Biochemist: The target is an aldehyde dehydrogenase from Actinomycetes, possibly just one domain of it.

Target sequence: MLMADHIVETTVPVTGVETEQDVVKCLQSLYDEFARLGLGQATFEITDEHTVLYIKHKDSIEPDLEAVDHALRAAGDYSIANT

Starting antibody Fv, numbered sequentially along each chain: VH: QVQLQESGPGLVAPSQSLSITCTVSGFSLTKHDVNWVRQPPGKGLEWLGMIRLEGGTTYNSALKSRLSISKDNSKSQVFLKMNSLHTDDTARYYCARTKNLALAYWGQGTTVTVSS VL: DIVLTQSPASLSASVGETVTITCRASGNVYDIFAWYQQKQGKSPQLLVYYAADLADGVPSRFSGSGSGTQYSLKINSLQPDDFGSYYCQHGREPSTFGGGTKLEIK

Modelled complex:
Amino acid sequence: MLMADHIVETTVPVTGVETEQDVVKCLQSLYDEFARLGLGQATFEITDEHTVLYIKHKDSIEPDLEAVDHALRAAGDYSIANT
Amino acid sequence: QVQLQESGPGLVAPSQSLSITCTVSGFSLTKHDVNWVRQPPGKGLEWLGMIRLEGGTTYNSALKSRLSISKDNSKSQVFLKMNSLHTDDTARYYCARTKNLALAYWGQGTTVTVSS
Amino acid sequence: DIVLTQSPASLSASVGETVTITCRASGNVYDIFAWYQQKQGKSPQLLVYYAADLADGVPSRFSGSGSGTQYSLKINSLQPDDFGSYYCQHGREPSTFGGGTKLEIK
């Protein structure tokens, strides 16, 4: 029996992304990386306390968070937040 | 709760200037961007411009020479000014606030008629 | 400026049918893309943001899809309350709306 891929969402806290203009810069930088890595979609949520990057991807694909972090740092003073 | 309300002149003569005030509540203008959108009677939505939380602006390229957007953060007010009015500037004018890069919160709009 | 070409301009359909409205962007909008419903005499209401995410309170019979320059709004099992106008919008600066689709229920 073949298992169909499911779309799942990985939640990635980020630092430095405070405004919608920051989100636009990040999305522009992430676009080609997500296509290259076979990841589906990146979106951001800005709250009063924090900003979160959501990665929608097939559950068979593990997001390369080092590549994501590199793309954020290339877009500006942005990065994945420490744990 | 987030609310926006437009207040404008109603009737304006051609060649004069339009001034509309958007009064906001439930959020701070230092934390959110505000957009202006208009809709002529029976027609579609037209984006006019926006003012960002830090005060920077971007305008509809076709209207840029006639538009000015400003705000007073302490009064929770955003202002739209349009110069050199034509009758085809007759429209309902909305202010709206973004969330997730989309216009999630809209005022009820105010109708402006440009006529002699 | 990025131009959105929305089609069709008008559409008639029966209750229970499935309809699709499309929007083509003249350049990449990085899924910064939204759909709005406007009922007669009312302000527009956000339906979809980030191309595919439903706004709070929007019924699941609405769905958005697409990426890059091609986007669609689908309404499954059309209801009488779905009558009105629909607009696409991209959120890059300067922003633009599509020309709109008037949806009439037969």
């Amino acid at each position: 029996m073949l298992m169909a891929d499911h779309i799942v969402e990985t939640t990635v806290p980020v630092t430095g992304v405070e405004t919608e203009q920051d989100v636009v810069k990040c999305l522009q930088s992430l676009y080609d990386e997500f296509a290259r890595l076979g990841l589906g979609q990146a979106t951001f949520e800005i709250t009063d306390e924090h900003t979160v990057l959501y990665i929608k991807h097939k559950d068979s694909i593990e997001p390369d968070l080092e590549a994501v972090d590199h793309a954020l740092r290339a877009a500006g003073d942005y990065s994945i937040a420490n744990t | 709760q987030v609310q926006l309300q437009e207040s404008g002149p109603g009737l304006v003569a051609p060649s004069q200037s339009l001034s509309i005030t958007c009064t906001v509540s439930g959020f701070s203008l230092t934390k959110h961007d505000v957009n202006w959108v208009r809709q002529p009677p029976g027609k579609g939505l037209e984006w006019l411009g926006m003012i960002r939380l830090e005060g920077g602006t971007t305008y509809n390229s076709a209207l840029k020479s006639r538009l000015s957007i400003s705000k007073d953060n302490s009064k929770s007010q955003v202002f739209l000014k349009m110069n050199s009015l034509h009758t085809d500037d007759t429209a309902r004018y909305y202010c709206a606030r973004t969330k997730n890069l989309a216009l999630a919160y809209w005022g009820q709009g105010t109708t402006v008629t440009v006529s002699s | 400026d990025i131009v959105l070409t929305q089609s069709p301009a008008s559409l008639s359909a029966s209750v229970g049918e499935t309809v699709t409205i499309t929007c083509r962007a003249s350049g990449n909008v990085y899924d910064i893309f939204a759909w709005y419903q406007q009922k007669q005499g009312k302000s527009p209401q956000l339906l979809v943001y980030y191309a595919a995410d439903l706004a709070d309170g929007v019924p699941s019979r609405f769905s958005g899809s697409g990426s890059g320059t091609q986007y669609s709004l689908k309404i499954n099992s059309l209801q009488p309350d779905d009558f009105g106008s629909y607009y696409c919008q991209h959120g890059r600066e300067p922003s633009t709306f599509g020309g709109g689709t008037k949806l009439e229920i037969k």

Structural biologist: All structures and binding effects here are computed, and none has been measured.

Biochemist: With H: and L: marking heavy and light chain residues, and target residues unprefixed, what does H:K99H do in the first round?

Structural biologist: Predicted affinity falls sharply. H:K99, in CDR-H3, only grazes target E20, yet with histidine the antibody cannot be placed reliably. Lysine's positive charge may help near that glutamate, but so faint a contact hardly explains the loss. The starting design remains the parent sequence, the best so far, on which each round builds.

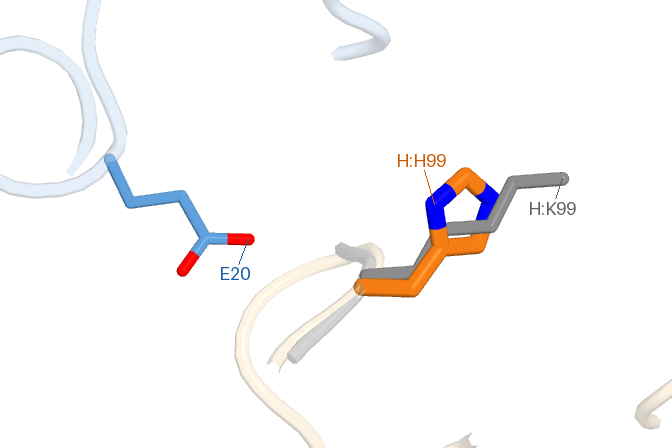
H:K99H is overlaid on the earlier pose near E20, with the old side chain gray, the new one orange and target residues blue. These views use one predicted model apiece and draw its polar contacts as dashes; only those that persist from model to model count as bonds in the text.

Biochemist: How about H:K99N with L:Y50F and L:D53G?

Structural biologist: They are predicted to destabilize the complex greatly, and no dependable pose emerges. In CDR-L2, L:Y50 lies against T43 and hydrogen-bonds to the F44 backbone, while its own backbone bonds to Q41. L:D53 forms a salt bridge with K56. The edits remove the tyrosine hydroxyl and both charges together, so none can be singled out.

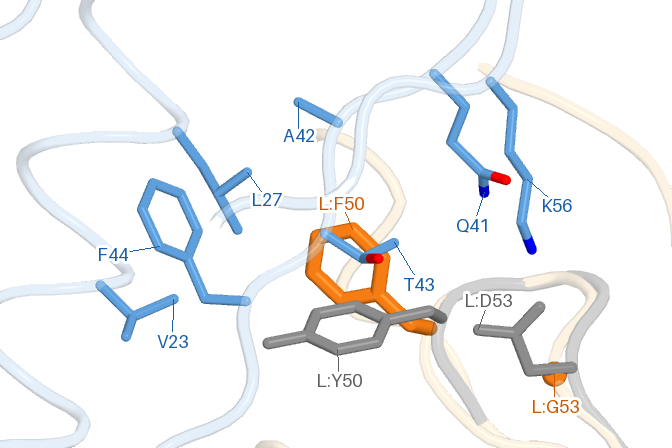
L:Y50F and L:D53G are overlaid on the earlier pose near Q41, T43, F44 and K56.

Biochemist: And L:I32V with L:Y50L?

Structural biologist: Predicted affinity is much lower, with the binding geometry unresolved. L:I32, in CDR-L1, rests on V24 and L27, a hydrophobic patch on the target's helix. Valine has less reach, and leucine cannot supply tyrosine's side-chain hydrogen bond. Either could matter.

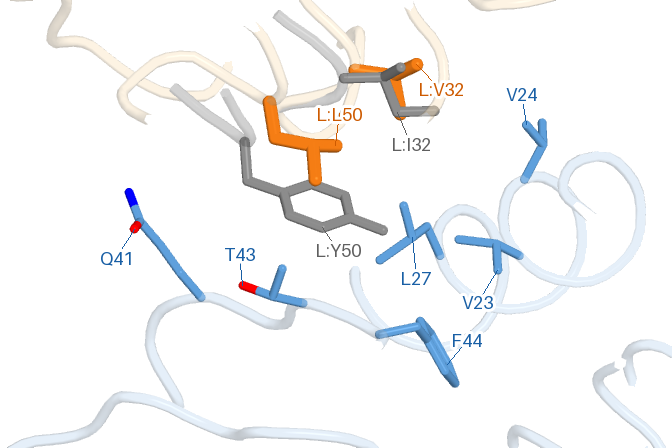
L:I32V and L:Y50L are shown with V24, L27, T43 and F44.

Biochemist: What comes of L:D31N with L:Y50W?

Structural biologist: The modelled interface deteriorates severely, leaving no trustworthy pose. L:D31 only brushes Q41 at this stage. Tryptophan keeps position 50 aromatic, but is bulkier and lacks the hydroxyl, so it may fit poorly, though the edits are not separated.

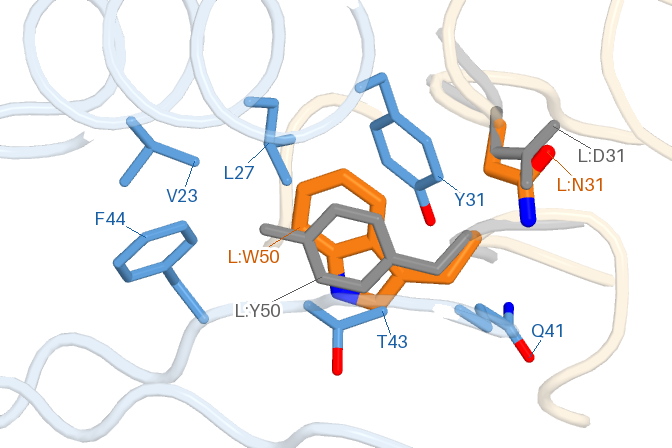
L:D31N and L:Y50W appear with Y31, Q41, T43 and F44.

Biochemist: What does L:Y30T do?

Structural biologist: Predicted affinity rises, and this becomes the parent sequence. Threonine in CDR-L1 sits against Q28 and Y31, as tyrosine does, and L:R92 in CDR-L3 gains a hydrogen bond to Q28. Perhaps the smaller side chain gives the arginine room.

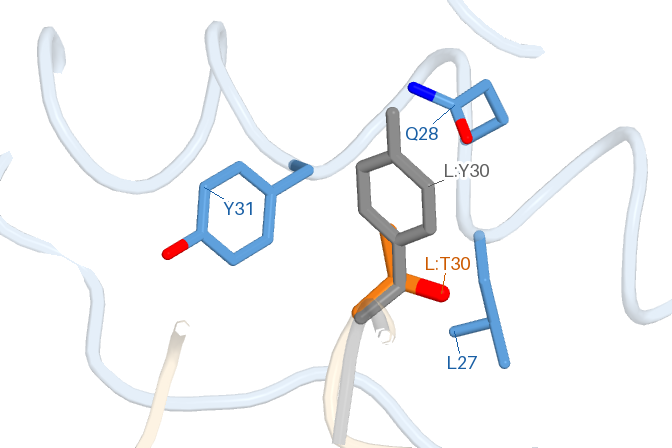
L:Y30T is shown beside L27, Q28 and Y31.

Biochemist: Next come H:T98V, H:L101I and L:I32Y together.

Structural biologist: They are predicted to impair binding badly. Valine still touches E20 but lacks threonine's hydrogen bond to it. H:L101 covers E20, V23 and V24; isoleucine keeps the backbone bond to E20 but packs against V24 alone. L:Y32 retains V24 and bonds to Q28, but gives up L27.

The pose shifts, bringing H:K31 to D48 and H:H32 to I46, and moving H:D33 away from the like-charged E20. However, L:N28 leaves Y31 and L:T30 leaves Q28. The gains apparently cannot offset a looser hold on the helix, so the parent sequence stays.

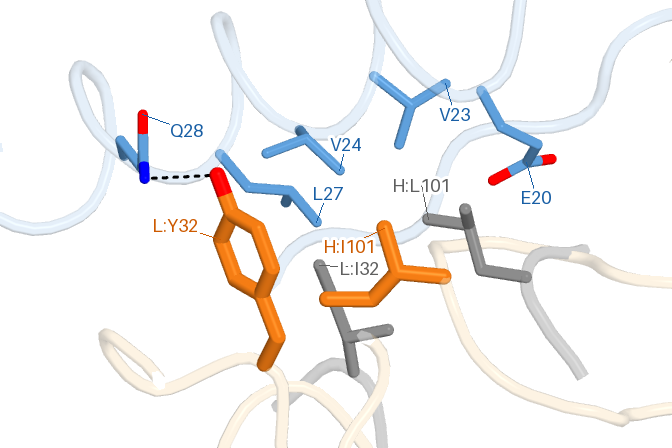
H:L101I and L:I32Y are drawn with E20, V23, V24, L27 and Q28.

Biochemist: What about L:R92D alone?

Structural biologist: Predicted affinity falls steeply, and the placement becomes uncertain. Aspartate is shorter, oppositely charged and unable to donate arginine's hydrogen bond to Q28. That bond may be important in this parent sequence.

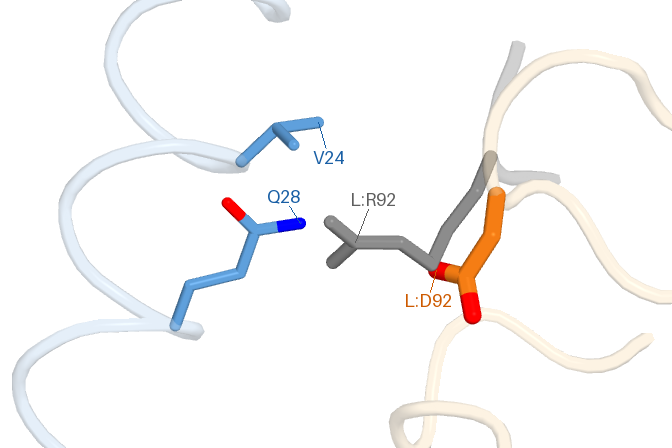
L:R92D is shown near V24 and Q28.

Biochemist: And L:R92D together with H:T98Q?

Structural biologist: The pair is predicted to destabilize the complex substantially. The antibody adopts a different pose, without the bonds from these positions to Q28 and E20. L:D92 merely skims K56, and H:Q98 skims E45.

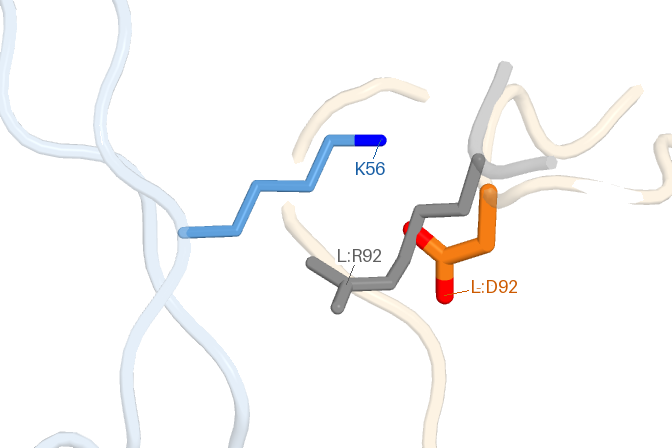
L:R92D is shown near K56, with the old binder overlaid on the new pose.

Biochemist: How does H:T98Q fare by itself?

Structural biologist: Predicted affinity is lower, though less drastically. Glutamine hydrogen-bonds to E20 just as threonine does, so the contacts don't explain it. A longer, more flexible side chain may cost more to hold in place. H:T98 stays.

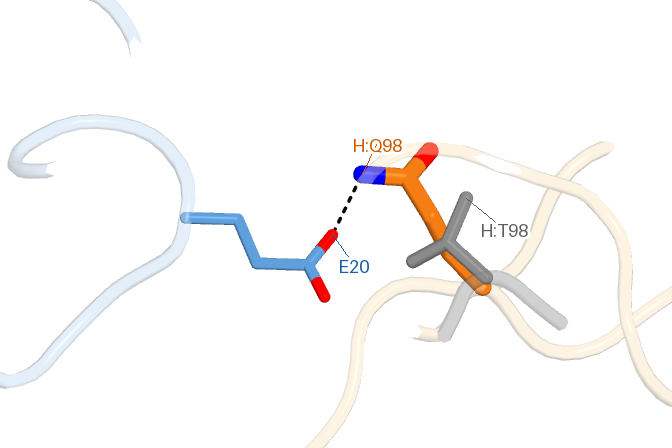
H:T98Q is drawn beside E20.

Biochemist: What follows from L:Y50N with L:E93Y?

Structural biologist: The modelled interface deteriorates greatly, and no arrangement is convincing. L:E93, in CDR-L3, has no consistent target contact to lose. That casts suspicion on the loss of the ring against T43, without clearing the new tyrosine.

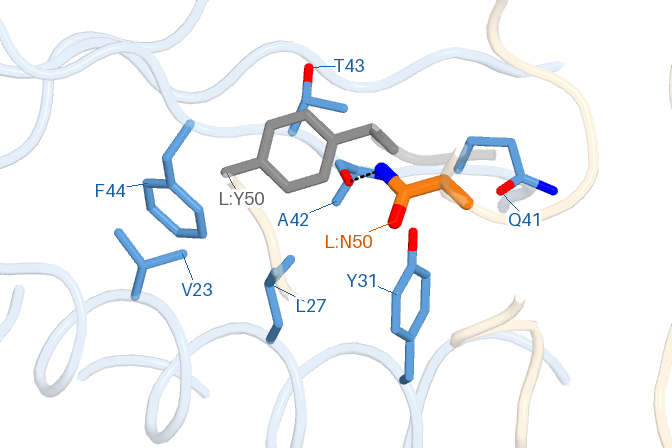
L:Y50N appears with Q41, T43 and F44.

Biochemist: And H:L101Y with L:Y50S?

Structural biologist: These are predicted to impair binding severely, again with no reliable placement. Tyrosine may be too large for leucine's spot against E20, V23 and V24, while serine is probably too short to cover T43 and reach F44. The parent sequence still carries only L:Y30T.

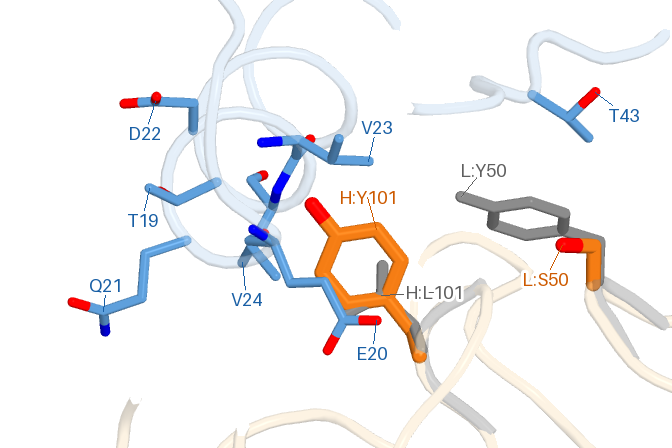
H:L101Y and L:Y50S are overlaid on the earlier pose near E20, V23, V24 and T43.

Biochemist: What happens with L:A52N and L:D53I?

Structural biologist: Predicted affinity is higher, and both enter the parent sequence. L:A52 has no stable contact, whereas asparagine hydrogen-bonds to Q41 and K56. Isoleucine at 53 gives up the K56 salt bridge and only lightly meets T43. Nearby, L:D31 now touches and hydrogen-bonds to Y31, while L:N28 loses it. Asparagine's amide can both donate and accept hydrogen bonds, which plausibly outweighs the lost bridge, but neither edit is tested alone.

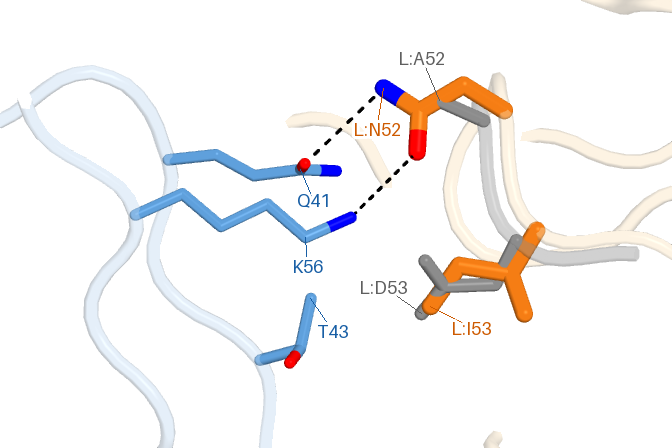
L:A52N and L:D53I are shown with Q41, T43 and K56.

Biochemist: What of H:E54D, L:T30Y and L:R92D together?

Structural biologist: They are predicted to improve binding, and all are carried forward. Position 54, in CDR-H2, makes no lasting contact either way. L:T30 by now touches only Y31, and the restored tyrosine reaches Q28 too. L:D92 rests against V24, replacing arginine's bond to Q28. Contact with Y31 passes from L:D31 back to L:N28.

So L:R92D depends on its background. Perhaps tyrosine covering Q28 makes arginine dispensable, though H:E54D and the CDR-L2 edits also distinguish this from the earlier attempts.

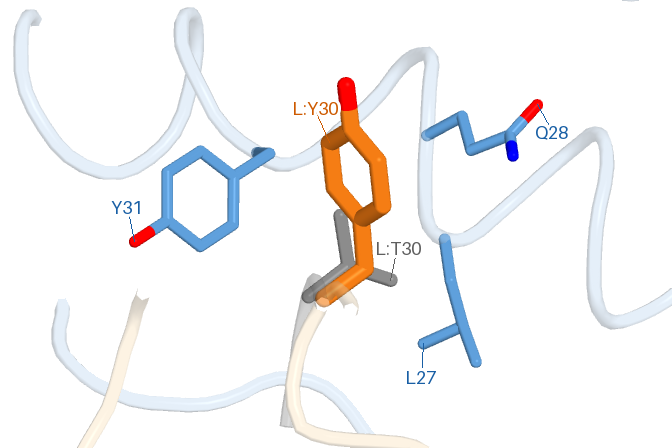
L:T30Y is drawn with L27, Q28 and Y31.

Biochemist: What does L:D31N do on its own?

Structural biologist: Predicted affinity falls. In this parent sequence, L:D31 hydrogen-bonds to Q41, whereas asparagine lies against Y31. L:N28 loses Y31, and L:N52 loses its bond to K56. The carboxylate seems to help organize its neighbors, and it stays.

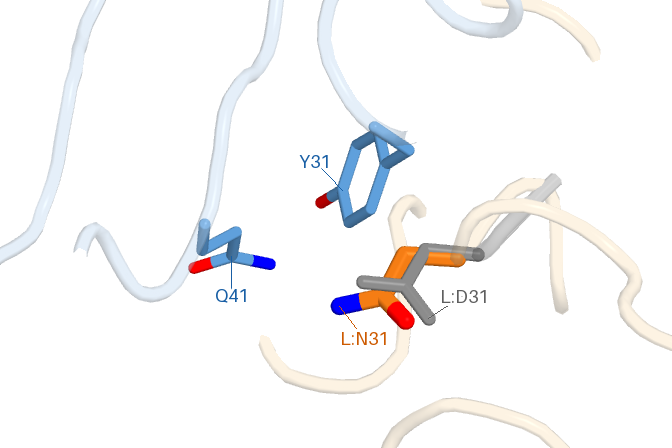
L:D31N is shown with Y31 and Q41.

Biochemist: And L:Y50M with L:D92S?

Structural biologist: The modelled interface deteriorates, so neither is kept. Methionine preserves the T43 contact and the backbone bond to Q41, and adds L27, but cannot hydrogen-bond to F44. Serine loses the V24 contact. L:D31 gains packing and a hydrogen bond with Y31, while L:N28 loses Y31 and L:N52 its bond to K56. Either edit could be responsible.

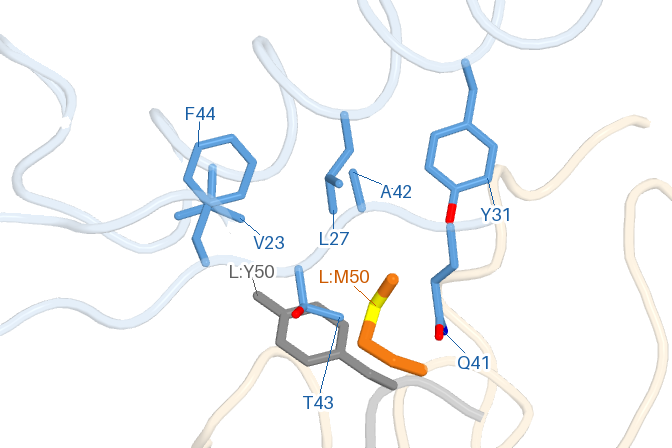
L:Y50M appears with L27, Q41, T43 and F44.

Biochemist: Which design is best overall?

Structural biologist: The one differing from the start by H:E54D, L:A52N, L:D53I and L:R92D. Its predicted affinity is much higher, and its interface is modelled with confidence.

Final sequence: VH: QVQLQESGPGLVAPSQSLSITCTVSGFSLTKHDVNWVRQPPGKGLEWLGMIRLDGGTTYNSALKSRLSISKDNSKSQVFLKMNSLHTDDTARYYCARTKNLALAYWGQGTTVTVSS VL: DIVLTQSPASLSASVGETVTITCRASGNVYDIFAWYQQKQGKSPQLLVYYANILADGVPSRFSGSGSGTQYSLKINSLQPDDFGSYYCQHGDEPSTFGGGTKLEIK

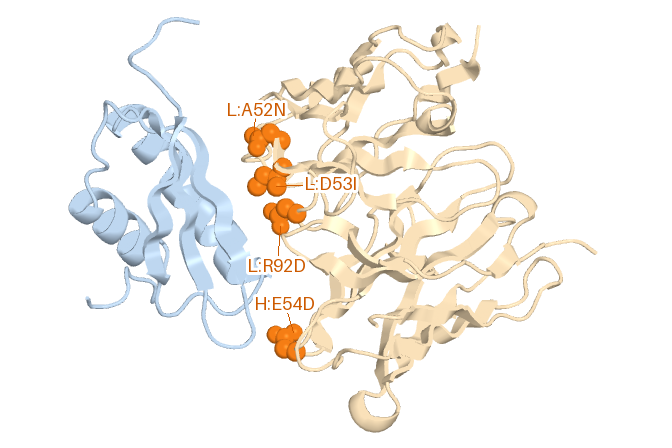
The whole final complex is shown with the target pale blue, the binder pale orange and side chains differing from the start as orange spheres.

Biochemist: What does this target want from a binder?

Structural biologist: The predictions favor holding its helix and neighboring strand together. E20 takes hydrogen bonds from a compact hydroxyl side chain at H:T98 and from the backbones of H:N100 and H:L101, while H:L53 and H:R52 flank it at T19 and Q21. The V23, V24 and L27 patch suits the aliphatic H:L101 and L:I32. L:Y30 covers Q28 and Y31, helped by L:N28 at Y31.

Along the strand, the predictions favor tyrosine at L:Y50, with a ring for T43 and a hydroxyl for the F44 backbone. They also favor aspartate at L:D31 for Q41, and an amide at L:N52 linking Q41 and K56, where the original salt bridge is dispensable.

They argue against H:K99H, H:T98Q and L:D31N, each unfavorable alone. Replacing L:Y50, L:I32 or H:L101 also looks risky, although those changes always come with others. Light-chain positions 30 and 92 are best chosen together, since aspartate at 92 is favored only in a design that also has tyrosine at 30.